# Nanobody side chains at a lipoate–protein ligase interface

Target, lipoate–protein ligase from Chloroflexota (possibly one domain of it): MKTATLTRKIPGGKLVRLDLTYSDHIESAKITGDFFLHPEDTLEALVAVIQGTALPINPTALTAKLEQVLADNNAQLIGASPADLVAILQEALT

Starting nanobody (VHH): QVQLVESGGGLVQAGGSLRLSCAASGSSISLYKIGWYRQAPGKQRELVAAIFTDGGIYYADSVKGRFTLSRDNAKNTVYLQMNSLKPEDTAVYYCNVKGSRSYWGQGTQVTVSS

Predicted starting complex, target first:
């Protein structure tokens, strides 16, 4: 069981922090930062997709899943994008 | 710890203006992300304007150019100037501050008649 914490300023966006525990898959994930997400409970749905993802991640597939979560929840995510989150995840896991 | 009181709502004709205020107590608003949300009957609450902790401001496309968000740190108050109001702007408007917890005001009703 490994841990990773990474904070990045999104170019053209806001600060995002990821806190991860992982093994051959992502065990737990926490996403915080200066972005807005509404409805706020959409964050739990995004985290649920990230948790359980096998390593190494497929960035394109994971991005598409996160985009679908936003669409399914009619969600507004401002200051970051699913692609941004996946890029930070991939960096934290390497 | 943070208490928020919205005011300034009311009934206004289409094309009119209203200024909403959100007075905060218990902590300085300069420390938080601050948003104005609205909820029309039977609809999901939506973010219409926000100030980020870095001072950046967001407006939803439906209100850009008509609404102006501002902050007076000395009065610990956030304002939403709403111009060129339309019937579809009719909603309860909520002020929100986000820190380690999310704090909400009670809401203020805005009704725009045609």
């Amino acid at each position: 069981m490994k841990t990773a914490t990474l904070t990045r300023k999104i170019p053209g966006g806001k600060l995002v922090r990821l806190d991860l525990t992982y093994s051959d898959h992502i065990e737990s994930a926490k996403i915080t930062g200066d972005f807005f997400l509404h409805p706020e409970d959409t964050l739990e749905a995004l985290v649920a997709v990230i948790q359980g993802t096998a390593l190494p991640i497929n960035p394109t597939a994971l991005t598409a899943k996160l985009e679908q979560v936003l669409a399914d929840n009619n969600a507004q995510l401002i200051g970051a994008s699913p692609a941004d989150l996946v890029a930070i995840l991939q960096e934290a896991l390497t | 710890q943070v208490q928020l009181v919205e005011s300034g709502g009311g009934l206004v004709q289409a094309g009119g203006s209203l200024r909403l205020s959100c007075a905060a107590s218990g902590s300085s608003i300069s420390l938080y992300k601050i948003g104005w949300y609205r909820q029309a009957p039977g609809k999901q609450r939506e973010l219409v304007a926000a100030i980020f902790t870095d001072g950046g401001i967001y407006y939803a496309d439906s209100v850009k150019g008509r609404f102006t968000l501002s902050r007076d740190n000395a009065k610990n108050t956030v304002y939403l100037q709403m111009n060129s109001l339309k019937p579809e702007d009719t909603a309860v408007y909520y002020c929100n501050v986000k820190g380690s917890r999310s704090y909400w005001g009670q809401g203020t009703q805005v009704t725009v008649s045609s």

Residues are numbered sequentially along each chain, not by an antibody scheme. All structures and binding effects described here came from computational prediction, not from experiments.

The site on the target comprised strand residues K14, G33, F36, L37, H38, Q76 and I78, loop residues D34, F35, P39 and N74, and helical residues E40 and N73. It offered nonpolar surface, both kinds of charge and accessible backbone. The starting nanobody met it with its framework and all three complementarity-determining regions (CDRs).

Each mutant was made from the current lead, the best design up to that point, and compared with it. Replacements were carried forward only where stated.

## 1. F52W+Y58W

In the binder's CDR2, F52 lay against target K14, D34, F35, F36 and I78, while Y58 rested on target I78. Predicted binding was greatly improved, and this mutant became the current lead.

W52 kept all that packing except on target F35 and hydrogen-bonded to the target's D34 backbone, while W58 stayed on I78. Binder K33 gained a salt bridge to target D34, which binder T53 released. The larger rings probably covered the patch better, with an indole NH supplying a donor, though neither replacement was tested alone.

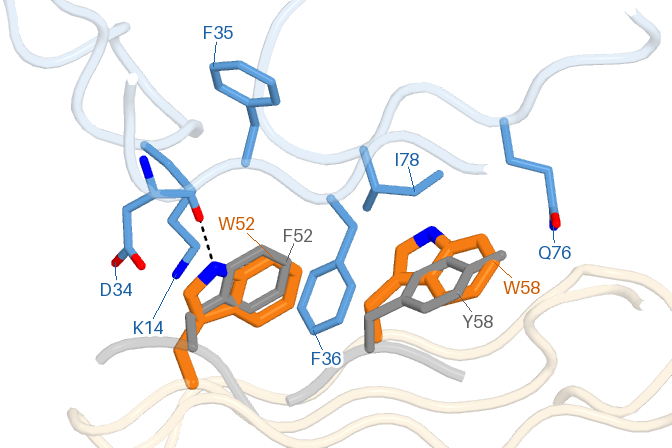
F52W+Y58W near target K14, D34, F36 and I78, with old side chains gray, new ones orange and target residues blue. Here and below, any dashes link polar atoms that lie close in one sampled model; the text counts only contacts that most of the models share.

## 2. I34V+G35D

Binder I34 and G35, in CDR1, only grazed target F36. The mutant was expected to be a much weaker binder. No reliable binding arrangement emerged. A carboxylate beside a nonpolar ring seems a likelier cause than the small trim to valine, but the two were not separated.

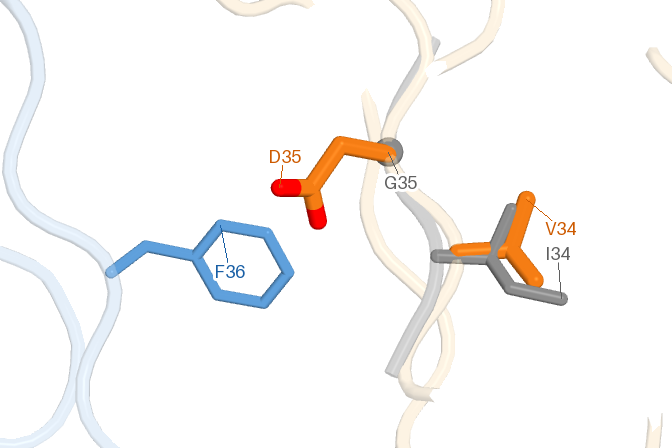
I34V+G35D beside target F36, overlaid on the earlier design's pose.

## 3. K33R+D54S

Binder K33 in CDR1 hydrogen-bonded to the backbone of target G33, D34 and F35, leaned on D34 and F36, and paired with D34's charge. Binder D54 in CDR2 scarcely reached target K14. Predicted affinity was far lower.

R33 retained everything except the backbone bond to target D34, and S54 remained marginal. Arginine's broader tip may have fitted less well, but the contacts hardly explain so large a loss.

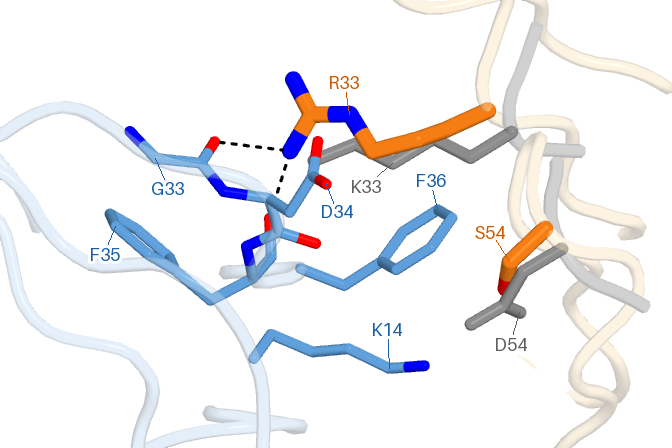
K33R+D54S with target K14, G33, D34, F35 and F36.

## 4. D54Y+S102N

Binder D54 had only slight contact with target K14, as did S102 in CDR3 with target E40. Together, the replacements were expected to hurt binding.

Y54 brushed target D34, N102 hydrogen-bonded to target E40, and binder Q44 gained a hydrogen bond to target N74. These contacts leave the decline unexplained and show that added hydrogen bonds need not improve a design.

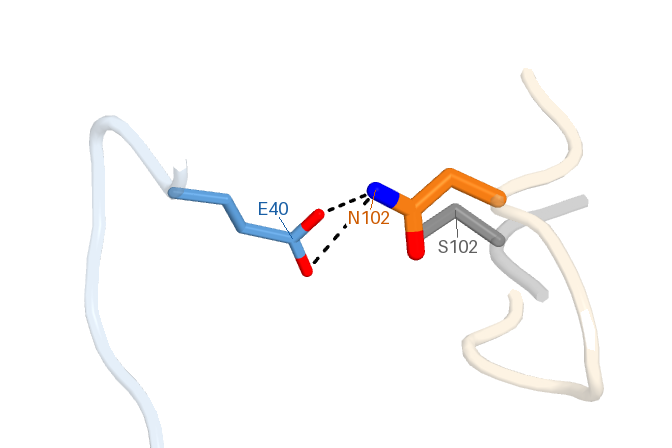
S102N beside target E40.

## 5. I57A+W58R

In CDR2, binder I57 had no lasting target contact, whereas W58 covered target I78. Predicted binding was sharply reduced, and the complex could not be modelled with confidence. Charged arginine was plausibly a poor substitute for an aromatic face on isoleucine, although shortening I57 could also have unsettled the loop.

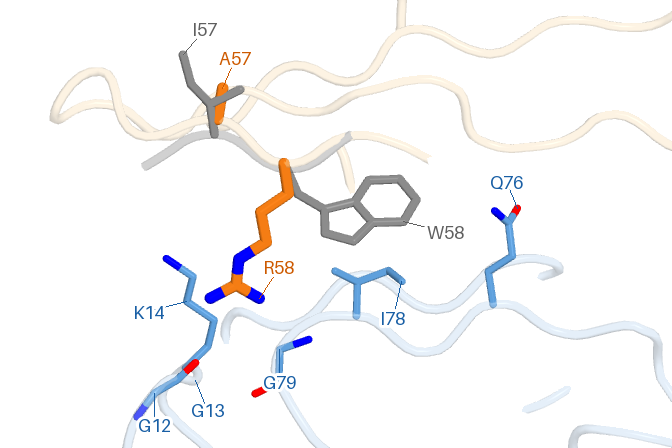
I57A+W58R near target K14, Q76 and I78, placed on the earlier design's pose.

## 6. G35R+S102G

Binder G35 lightly touched target F36, and binder S102 lightly touched target E40. This pair gave much lower predicted affinity, with no dependable placement of the nanobody. There may have been no room for arginine beside target F36, and glycine may have loosened CDR3.

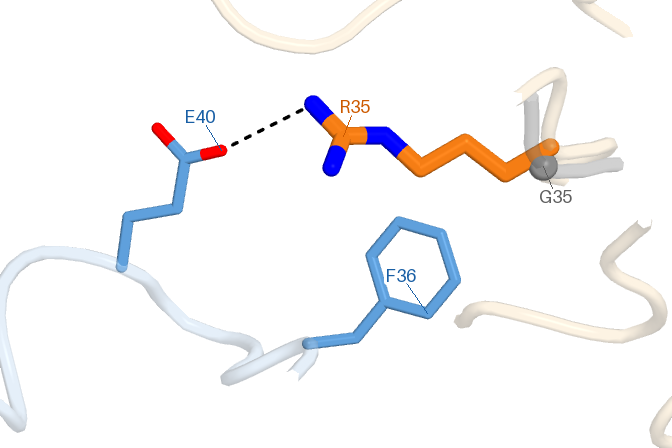
G35R with target F36 and E40.

## 7. D54E

Binder D54 sat just within reach of target K14. Lengthening it left predicted binding essentially unchanged, so the current lead stayed.

E54 formed a salt bridge with target K14 but also approached the negative target D34, on which binder K33 no longer packed. Attraction and repulsion may have roughly cancelled, a risk wherever opposite charges are neighbours on a target.

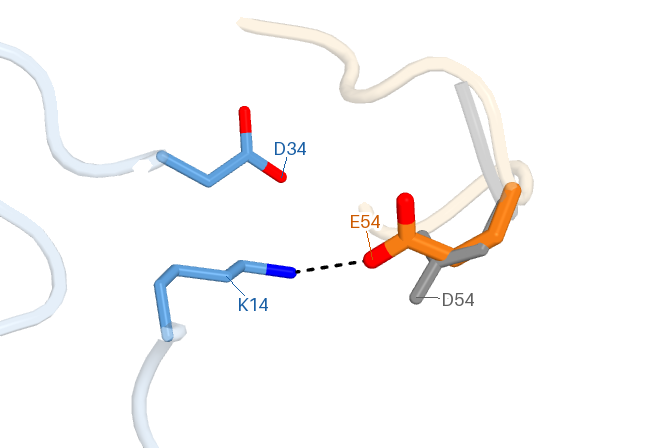
D54E with target K14 and D34.

## 8. G56S+R101G

Neither binder G56 in CDR2 nor R101 in CDR3 consistently contacted the target. The mutant was expected to be a stronger binder, and both replacements entered the current lead.

S56 hydrogen-bonded to target K14, while G101 still had no steady partner. A small neutral hydroxyl can engage lysine without repelling nearby acids. That is a plausible explanation, though removing R101 may also have contributed.

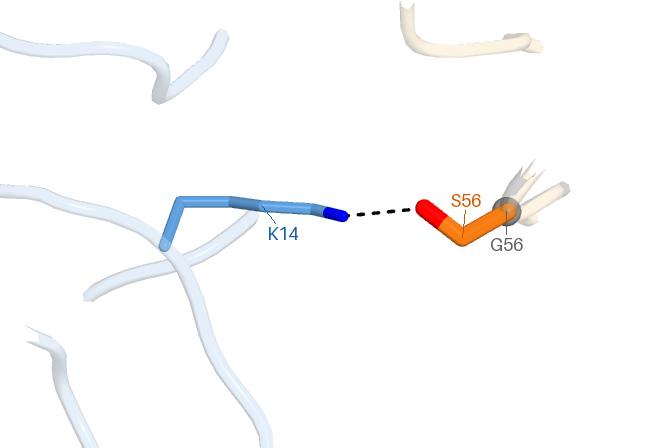
G56S beside target K14.

## 9. K33P+W52S

Binder K33 held target D34 and F35 through polar contacts and lay on F36. Binder W52 packed against target K14, D34, F36 and I78 and bonded to the D34 backbone. Predicted affinity fell steeply.

P33 kept only the contact with target F36, and S52 made only a hydrogen bond to target K14. Binder K98 traded its salt bridge with target E40 for a bond to the target's G33 backbone. Losing both the lysine's bonds and the broad ring probably stripped the centre of the interface.

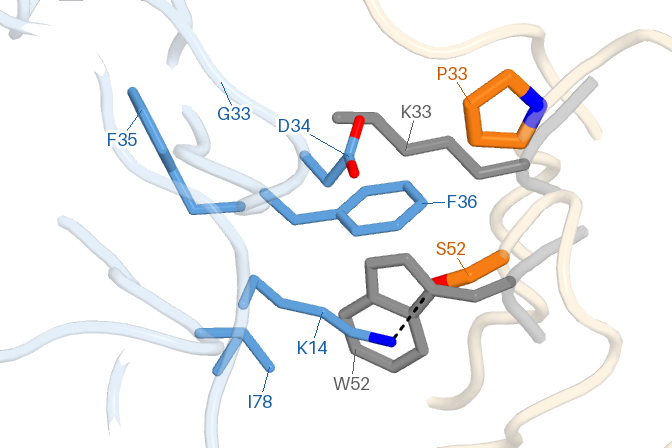
K33P+W52S among target K14, D34, F35, F36 and I78.

## 10. W58G+K98F

Binder W58 rested on target I78, while K98 in CDR3 lay along target F36 and formed a salt bridge with E40. Replacing both was expected to hurt badly.

G58 hardly reached target I78, and F98 packed on target F36 and E40 without pairing charges. Binder K33 and Q44 also lost bonds to the target backbone. Uncovering the isoleucine and setting a nonpolar ring against an acid could each have been costly.

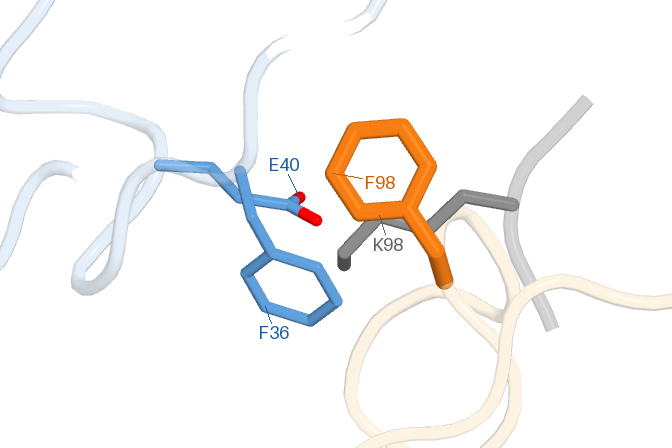
K98F with target F36 and E40.

## 11. G35E

Binder G35 made only glancing contact with target F36. This single replacement greatly reduced predicted binding and left no trustworthy model of the complex. Glutamate probably forced bulk and charge into a tight, nonpolar space. A residue can matter even when it touches little.

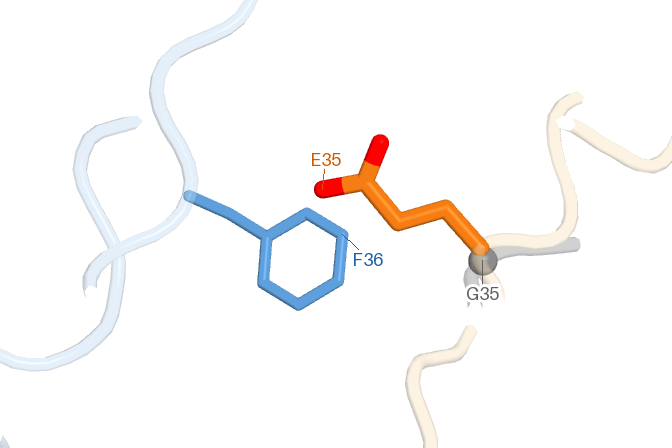
G35E beside target F36, superimposed on the earlier design's pose.

## 12. W52E

Binder W52 spanned target K14, D34, F36 and I78 and hydrogen-bonded to the D34 backbone. With glutamate there, predicted affinity was far lower and the nanobody's position was uncertain. The likely reasons were lost aromatic packing and a negative charge brought near target D34.

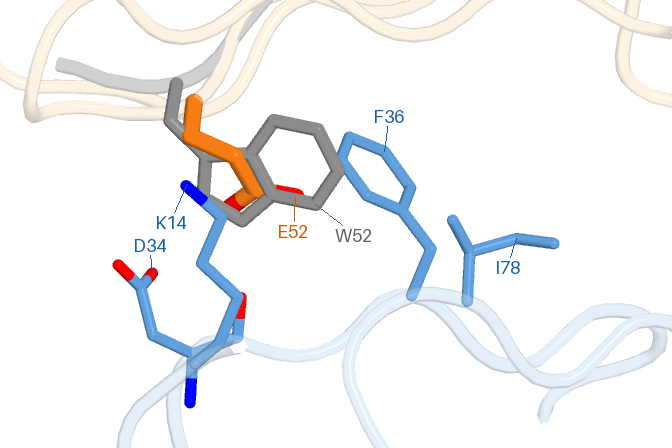
W52E with target K14, D34, F36 and I78, overlaid on the earlier design's pose.

## 13. A50G+S56R

In CDR2, binder A50 packed against target F36, and binder S56 bonded to target K14. A much weaker binder was predicted.

G50 scarcely met target F36, and R56 put its positive charge near target K14. Binder K98 also came off target F36, and binder K33 lost its bond to the target's D34 backbone. Both thinner packing and charge repulsion may have contributed.

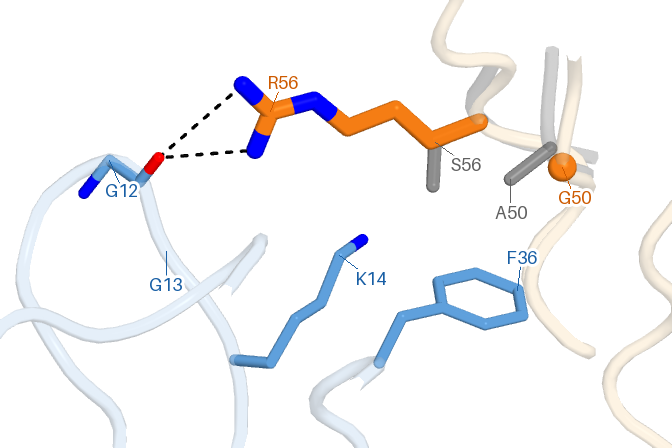
A50G+S56R with target G12, G13, K14 and F36.

## 14. D54P+K98D

Binder D54 skimmed target K14, while binder K98 contacted target F36 and paired with E40. Predicted binding was severely reduced, and no convincing complex emerged. Reversing the charge probably caused repulsion from target E40, and proline may have distorted CDR2.

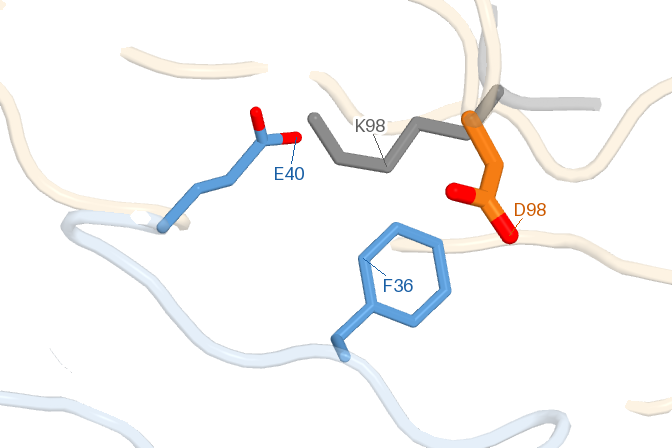
K98D near target F36 and E40, placed on the earlier design's pose.

## 15. K33T+A50Y

Binder K33 bonded to target D34 and F35, and both it and binder A50 lay against target F36. The mutant was expected to bind far more weakly, and its contacts could not be assigned reliably. Threonine presumably lacked lysine's reach and charge, while tyrosine may have overfilled the space of a methyl group.

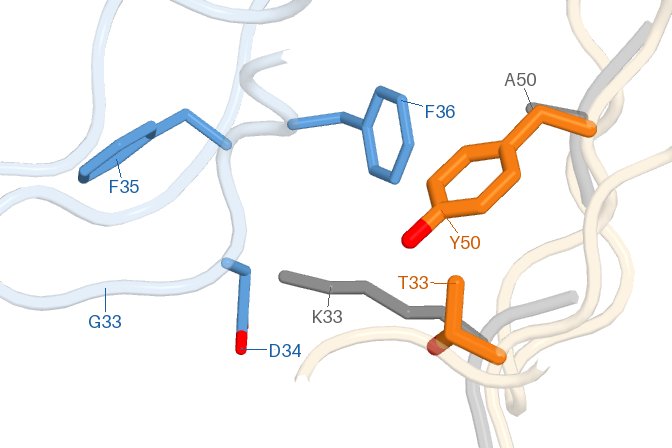
K33T+A50Y with target G33, D34, F35 and F36.

## 16. G35A+S56G

Binder G35 grazed target F36, and binder S56 hydrogen-bonded to target K14. Predicted affinity dropped a long way.

A35 now packed on target F36, but G56 had no stable contact, and binder R45 lost its packing on target H38. The missing serine bond may explain part of the loss, and even a methyl at position 35 may have nudged the partners apart.

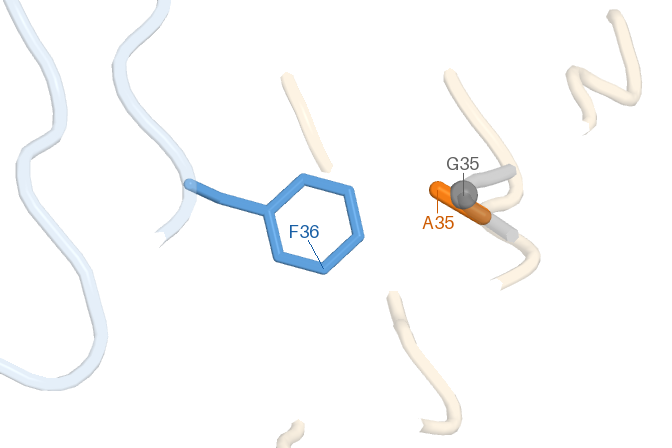
G35A beside target F36.

## 17. G35S+D54Y

Binder G35 and D54 had faint contacts with target F36 and K14, respectively. These replacements were expected to hurt greatly, and the prediction settled on no clear arrangement. D54Y had appeared in the milder loss of mutant 4, which points tentatively to crowding by S35.

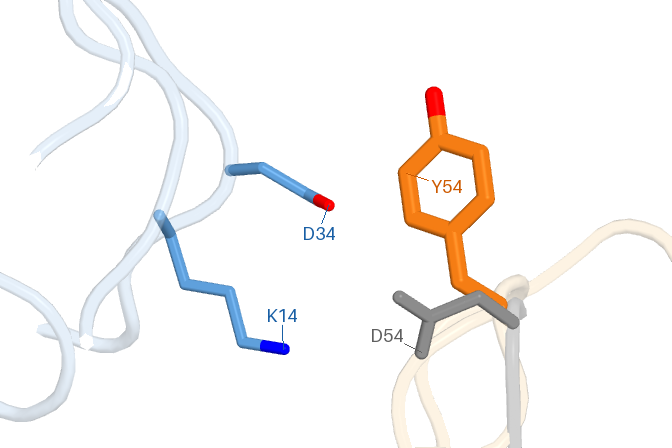
D54Y near target K14 and D34, superimposed on the earlier design's pose.

## 18. K98H

Binder K98 lay on target F36 and formed a salt bridge with target E40. Predicted affinity was higher with histidine, and this mutant became the current lead.

H98 packed against target F36 and E40 and hydrogen-bonded to the target's L37 backbone. Binder Q44 gained a bond to target N74, the binder's G99 backbone bonded to target E40, and binder W104 met target H38. Binder K33 lost its bond to the target's D34 backbone. A compact polar ring apparently allowed a closer fit that outweighed the salt bridge.

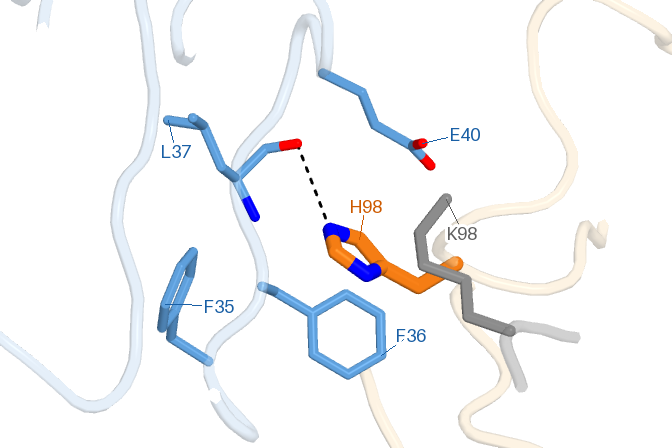
K98H with target F35, F36, L37 and E40.

## 19. G35T+S100A

Binder G35 only just reached target F36, and S100 in CDR3 only just reached target E40. Predicted binding was much reduced.

T35 pressed on target F36, and A100 made no steady contact. Binder L47 gained packing on target Q76, but binder W52 and W104 lost theirs on target D34 and H38, respectively. Threonine may have acted as a wedge, although an effect of S100A cannot be excluded.

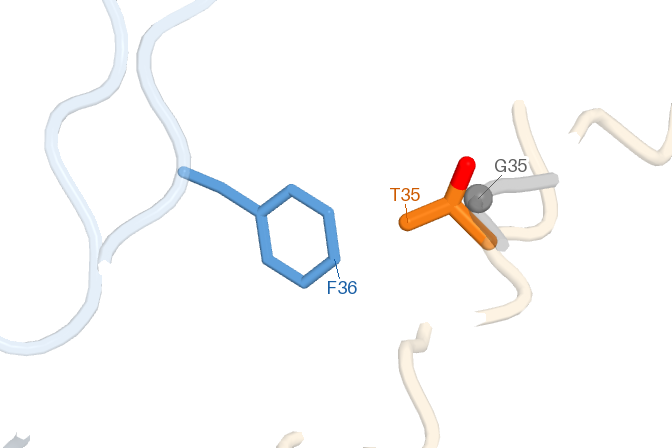
G35T beside target F36.

## The final design and the target's preferences

The best design carried F52W+G56S+Y58W+K98H+R101G, and its predicted binding was greatly improved over the start, with a confidently modelled interface.

Final sequence: QVQLVESGGGLVQAGGSLRLSCAASGSSISLYKIGWYRQAPGKQRELVAAIWTDGSIWYADSVKGRFTLSRDNAKNTVYLQMNSLKPEDTAVYYCNVHGSGSYWGQGTQVTVSS

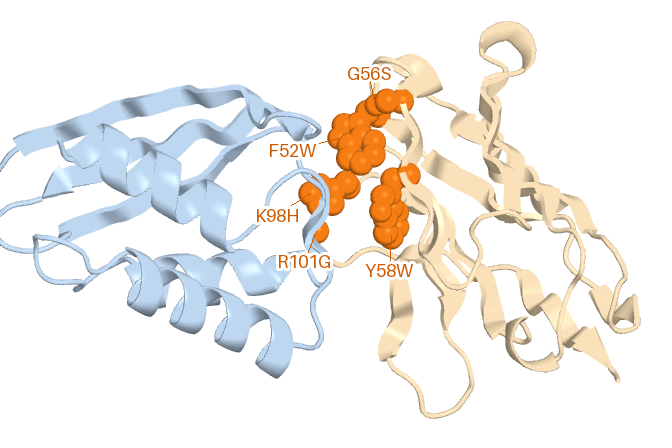
The whole final complex, with the target pale blue, the binder pale orange and side chains that differ from the start as orange spheres.

The predictions favor close packing around target F36 and I78, with tryptophans at binder positions 52 and 58 and a small alanine at 50. They also favor glycine at binder position 35, probably to leave room for target F36. Every mutant with a side chain there had far lower predicted affinity, though only G35E was tested alone.

Around that core, they favor well-placed polar groups. Binder K33 engaged target D34 and the F35 backbone, and neutral S56 met target K14. Binder H98 combined ring packing with a bond to the target's L37 backbone, while the G99 backbone reached target E40. The binder's framework, never varied here, completed the interface: Y37, R45 and W104 on target H38, Q44 on target N74, and L47 on target F36 and Q76.

The predictions argue against replacing the tryptophans with small or charged residues. Mostly on the evidence of paired replacements, they also discourage changing binder K33, resizing A50, or placing like charges near target K14 or E40. Overall, they favor a new contact only when it preserves the fit of the surrounding interface.